User: The site on this NIPSNAP domain-containing protein mixes acidic and basic side chains with aromatic rings and exposed strand backbone. How can an 83-residue minibinder suit all of them at once?

Target: MIYDMRIYDLQPGSVPQYMKAVEEVAIKIRDDYGVKLAGWYYTDIGPLNRIVHIWAYEDYTHFEKAREQVRSDPRWNNEYMPRVRGLAVKQQDMIMKGADFFPGPQ

Starting binder: MLNGLIEELLRLMVERINDPDDPEVEALAKQAFEAAVAQGITTKEQVAAALEPFRDEPGIAEAYQNVLTMLAVKASAYQEERR

Advisor: It has to balance charge, shape and hydrogen bonding. Each effect described rests on how a model rates the interface, so structures and outcomes alike are computed, not measured. Every round makes replacements in the baseline, the best binder so far, and is compared with it.

User: What does p.Pro20Trp/p.Glu26Trp do?

Advisor: The pair is predicted to be harmless but no better, so the baseline stays. In a binder loop, Pro20 only grazes the target, whereas Trp20 lies against target Phe63 and hydrogen-bonds to Asp93. In helix 2, position 26 trades target Arg71 for Glu64 and Arg67. Binder Asn66 and Thr69 lose their bonds to the target's Asp93 backbone, perhaps cancelling the gains.

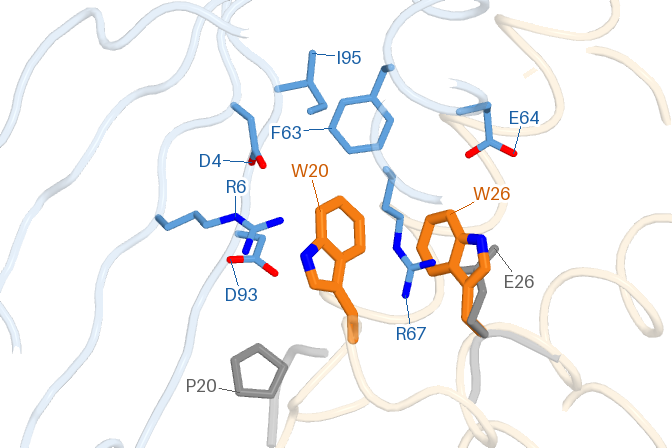
Replacements p.Pro20Trp/p.Glu26Trp near target Phe63, Glu64, Arg67 and Asp93, with the old binder overlaid on the new pose (old side chains gray, new orange, target blue). Here and below, any dashes link polar atoms that lie close in one sampled model; the text goes by what most predictions agree on, which may be fewer bonds.

User: And p.Pro20Glu/p.Ser76Trp?

Advisor: Predicted binding is greatly reduced, and both are dropped. Glu20 brings a negative charge close to target Asp4 and Asp93, while Trp76, in helix 4, rests on target Tyr60 as serine does. Repulsion is a plausible cause, though the tryptophan's bulk may contribute.

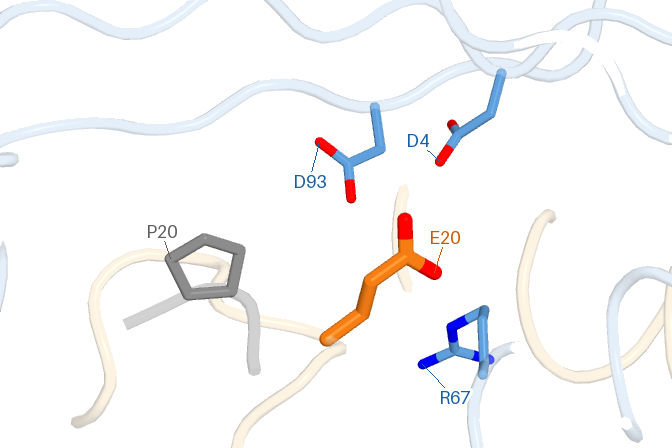
Replacement p.Pro20Glu near target Asp4, Arg67 and Asp93, with the old binder overlaid on the new pose.

User: What about p.Val73Tyr/p.Lys74Tyr, in helix 4?

Advisor: This design is less likely to bind, by the model, and is set aside. Val73 sits among target Tyr60, Phe63, Glu64 and Ile95. Tyr73 keeps most of that packing and hydrogen-bonds to target Arg67, but Tyr74 cannot reproduce lysine's salt bridge to target Glu64. Either crowding or the lost charge pair could be responsible.

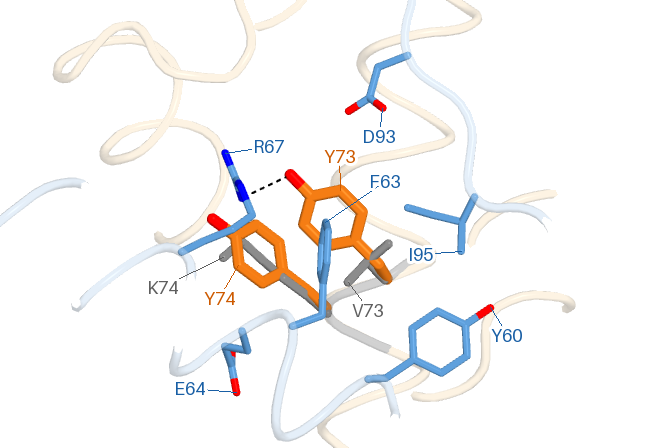
Replacements p.Val73Tyr/p.Lys74Tyr with target Tyr60, Phe63, Glu64, Arg67 and Ile95.

User: How does p.Lys74Arg/p.Glu80Trp fare?

Advisor: It is predicted to be harmful, so the baseline holds. Arg74 preserves the salt bridge to target Glu64. Further along helix 4, Glu80 hydrogen-bonds to target Thr61 and the backbone of Tyr60 and Thr61, whereas Trp80 merely leans on Asp59. A carboxylate suits the free backbone NH groups at the start of a helix, so its loss is the likelier cause.

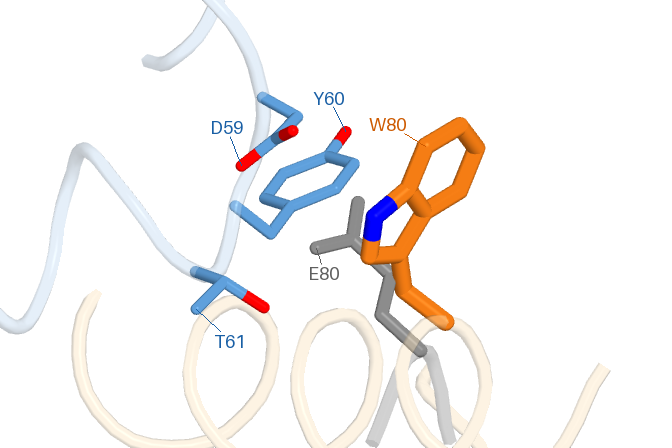
Replacement p.Glu80Trp beside target Asp59, Tyr60 and Thr61.

User: What happens with p.Thr69Arg/p.Glu81Arg?

Advisor: Predicted binding is essentially unchanged, and neither is kept. On helix 4, Arg69 retains threonine's bond to the target's Asp93 backbone and adds a salt bridge to that residue. Arg81 leaves target Thr61 to pair with Glu64. Losses may offset these gains: binder Glu62 stops pairing with target Lys90, and binder Asn66 loses its bond to target Gln91.

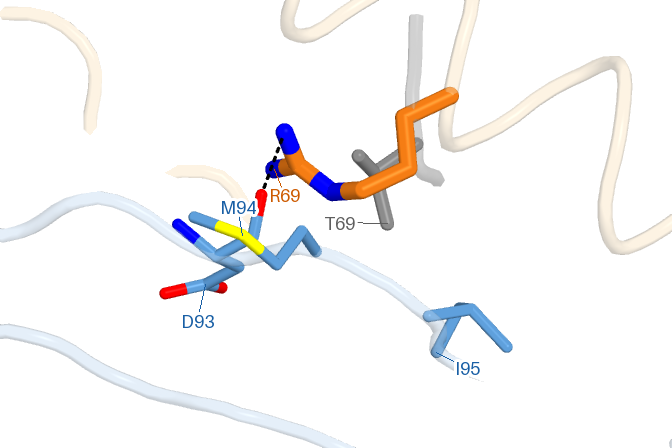
Replacement p.Thr69Arg alongside target Asp93, Met94 and Ile95.

User: And p.Glu57Lys/p.Ser76Asn?

Advisor: By the model, this is about as likely to bind as the baseline, which stays. Binder loop position 57 makes no lasting target contact with either charge, and Asn76 meets target Tyr60 much as serine does. The salt bridge from binder Glu62 to target Lys90 disappears again, suggesting it is dispensable.

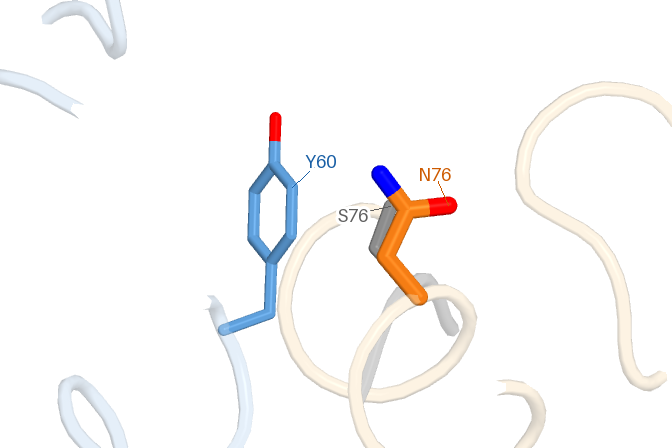
Replacement p.Ser76Asn next to target Tyr60.

User: What comes of p.Ile17Gly/p.Glu26Asp?

Advisor: Predicted binding is improved, and this becomes the baseline. Binder loop position 17 only brushes target Val89 and Gln91, before and after. Glu26 rests against target Arg71 near the like-charged Glu64, while the shorter Asp26 forms salt bridges with target Arg67 and Arg71. That pairing may help, as may glycine's backbone freedom, but this round cannot separate them.

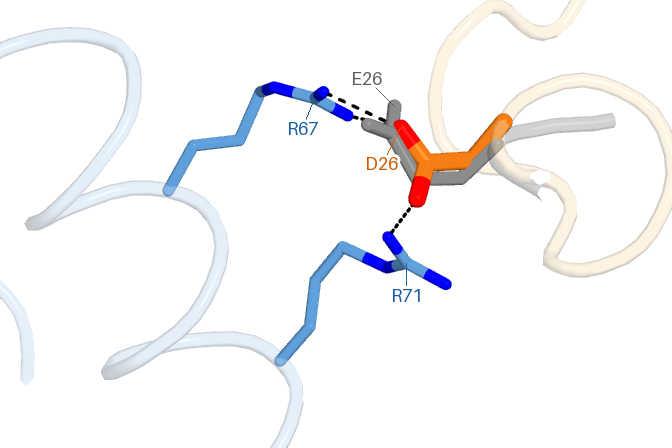
Replacement p.Glu26Asp with target Arg67 and Arg71.

User: How about p.Met1Ser/p.Asn18Asp?

Advisor: The pair is predicted to be helpful, and both carry forward. Binder position 1 has no steady contact either way. In the loop, Asn18 skims target Gln91, and Asp18 skims Lys90 as well. Attraction to that lysine is conceivable, but these contacts do not really explain the gain.

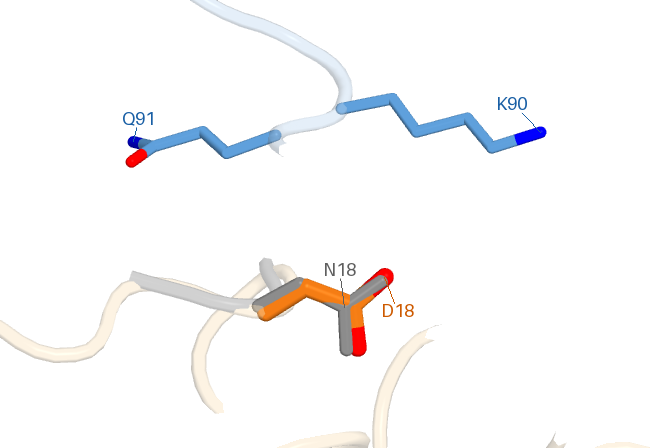
Replacement p.Asn18Asp near target Lys90 and Gln91.

User: What does p.Met13Ala/p.Val73Ala do?

Advisor: It makes the design more likely to bind, by the model, giving a new baseline. Position 13, in helix 1, has no steady target contact. Ala73 keeps target Phe63 from valine's broader set of neighbours. Meanwhile, the backbone of binder Gly17 bonds to target Gln91, and binder Pro20 settles against target Arg6 and Gln91. Smaller side chains may let the binder seat differently, though neither replacement can be credited alone.

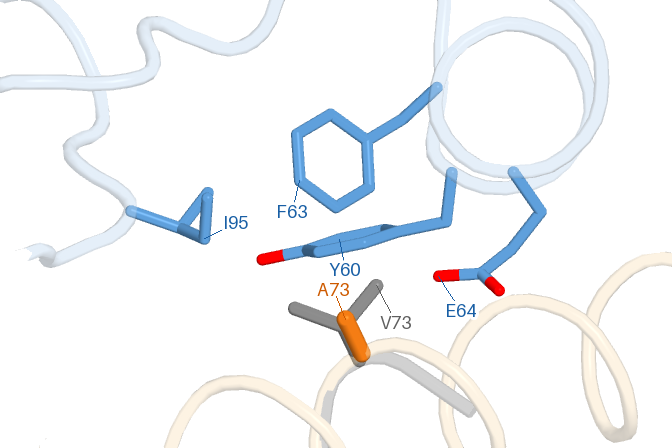
Replacement p.Val73Ala among target Tyr60, Phe63, Glu64 and Ile95.

User: And p.Gly17Arg/p.Asn66Met?

Advisor: Predicted binding is reduced, so neither stays. Arg17 loses glycine's backbone bond to target Gln91. In helix 4, the Asn66 amide bonds to the backbone of target Gln91 and Asp93, whereas Met66 offers only packing against Gln91. Exposed strand backbone probably needs a polar partner, and both replacements take one away.

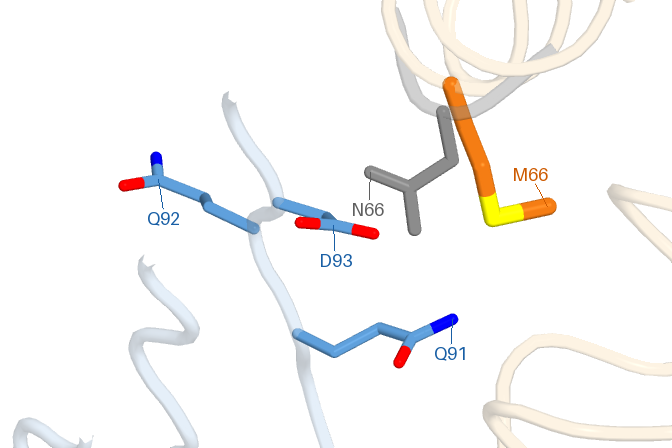
Replacement p.Asn66Met beside target Gln91, Gln92 and Asp93.

User: What about p.Asp18Asn/p.Ser76Asn?

Advisor: This is predicted to be harmless, without displacing the baseline. Binder position 18 still grazes target Gln91, and position 76 still lies on target Tyr60. Undoing the earlier replacement at 18 has no evident cost here, which cautions against crediting its charge for that round's gain.

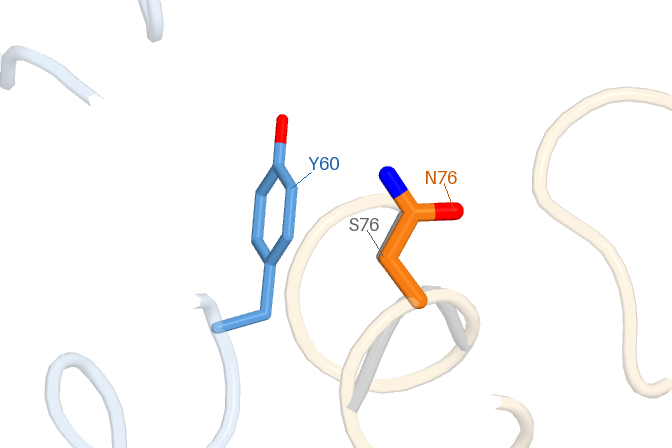
Replacement p.Ser76Asn against target Tyr60.

User: And p.Asp18Asn/p.Asp26Glu?

Advisor: The round leaves predicted binding about unchanged, and the baseline stands. Asn18 remains at the fringe, by target Gln91. Glu26 keeps aspartate's salt bridge to target Arg67 and touches Arg71 without pairing with it. Either acid seems acceptable at binder position 26.

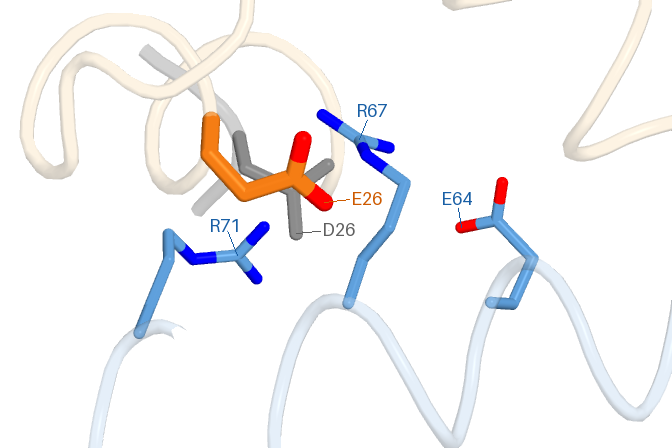
Replacement p.Asp26Glu with target Glu64, Arg67 and Arg71.

User: How does p.Asp18Leu/p.Pro23Ala turn out?

Advisor: It is far less likely to bind, by the model, and is discarded. Leu18, like aspartate, hardly reaches target Gln91, while Ala23 in helix 2 touches target Arg71 more than proline does. However, binder Gly17 loses its bond to target Gln91, and binder Pro20 comes away from target Gln91 and Asp93. Removing a rigid proline or a polar loop residue may disturb the loop's shape.

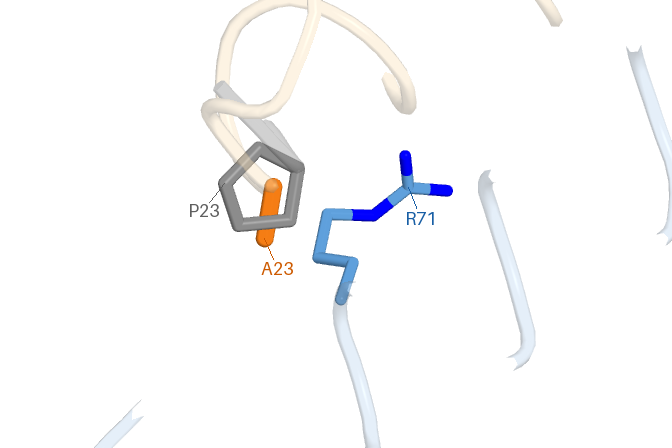
Replacement p.Pro23Ala near target Arg71.

User: What happens with p.Gly17Asn/p.Asp26Glu?

Advisor: Together they are predicted to be helpful, and they enter the baseline. Asn17 keeps the backbone bond to target Gln91 and adds a side-chain bond to the target's Ala88 backbone. Glu26 pairs with target Arg67 and Arg71, as Asp26 does. Since the acids looked interchangeable earlier, the new amide bond is the likelier explanation, though it is not tested alone.

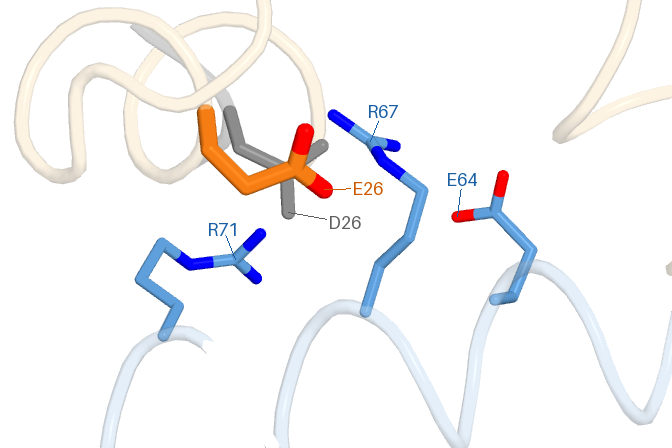
Replacement p.Asp26Glu facing target Glu64, Arg67 and Arg71.

User: And p.Asp18Glu/p.Asn66Asp?

Advisor: Predicted binding is sharply reduced, so the baseline remains. The longer Glu18 reaches target Lys90 for a salt bridge, but binder Asn17 loses its bonds to target Ala88 and Gln91. Asp66 holds the target backbone at Asp93 but no longer at Gln91, probably because a carboxylate cannot donate a hydrogen bond as an amide can.

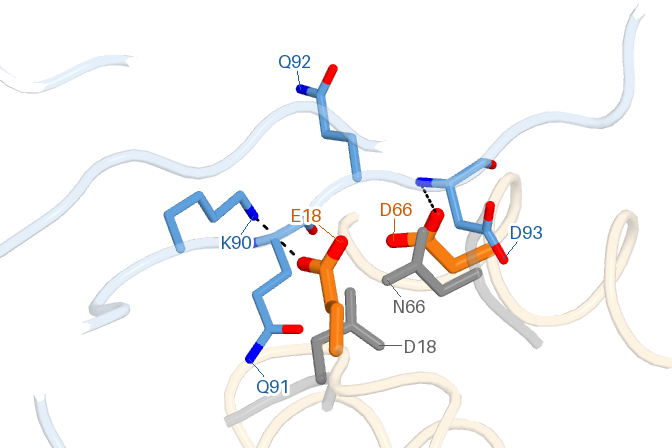
Replacements p.Asp18Glu/p.Asn66Asp along target Lys90, Gln91, Gln92 and Asp93.

User: What does p.Asn17Ser/p.Pro20Tyr do?

Advisor: This pair is predicted to be harmful and is not adopted. Ser17 bonds backbone to backbone with target Gln91 but lacks asparagine's link to Ala88. Tyr20 engages target Gln91 while giving up proline's contacts with Arg6, Arg67 and Asp93. The loop's narrower grip may account for the decline.

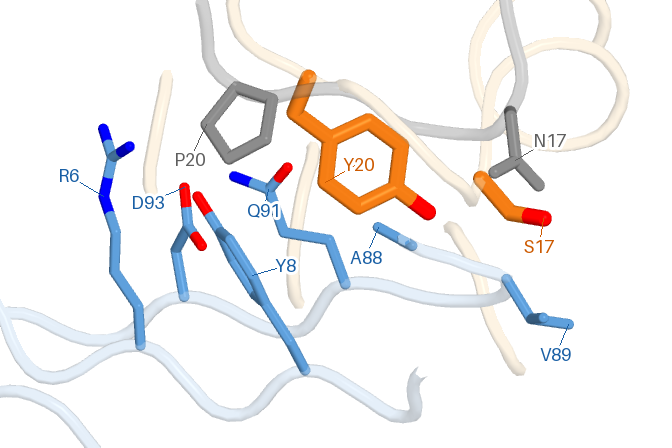
Replacements p.Asn17Ser/p.Pro20Tyr near target Arg6, Ala88, Gln91 and Asp93.

User: Which design is best overall?

Advisor: The one carrying p.Met1Ser/p.Met13Ala/p.Ile17Asn/p.Asn18Asp/p.Val73Ala, with position 26 back at glutamate. Its predicted binding is greatly improved over the start, and the model is confident in its interface.

Final binder: SLNGLIEELLRLAVERNDDPDDPEVEALAKQAFEAAVAQGITTKEQVAAALEPFRDEPGIAEAYQNVLTMLAAKASAYQEERR

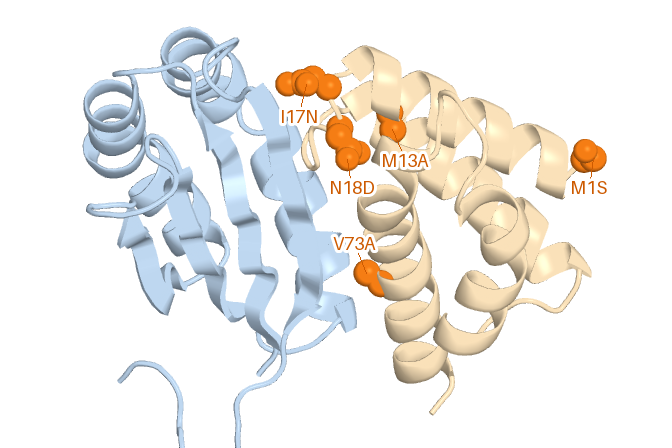
The whole final complex, with the target pale blue, the binder pale orange and side chains that differ from the start as orange spheres.

User: So what does this target want from a binder?

Advisor: The predictions favor polar partners for its exposed backbone: binder Asn17 for target Ala88, binder Asn66 and Thr69 for the target strand from Gln91 to Asp93, and binder Glu80 for the target helix beginning at Tyr60. They also favor matched charges, with an acid at binder position 26 facing target Arg67 and Arg71, binder Asp21 facing target Arg6, and binder Lys74 facing target Glu64. Compact side chains supply the packing: binder Pro20 against target Arg6, Gln91 and Asp93, and binder Ala73, Ser76 and Ala77 over the target's Tyr60 and Phe63 patch.

Because replacements come in pairs, the warnings are inferences. The predictions argue against an acid at binder position 20, losing the amide at 66 or the carboxylate at 80, placing tyrosines at 73 and 74, and changing Pro23 while making position 18 hydrophobic. Extra salt bridges or aromatic contacts bring no predicted gain in the rounds where hydrogen bonds to the target's backbone are lost.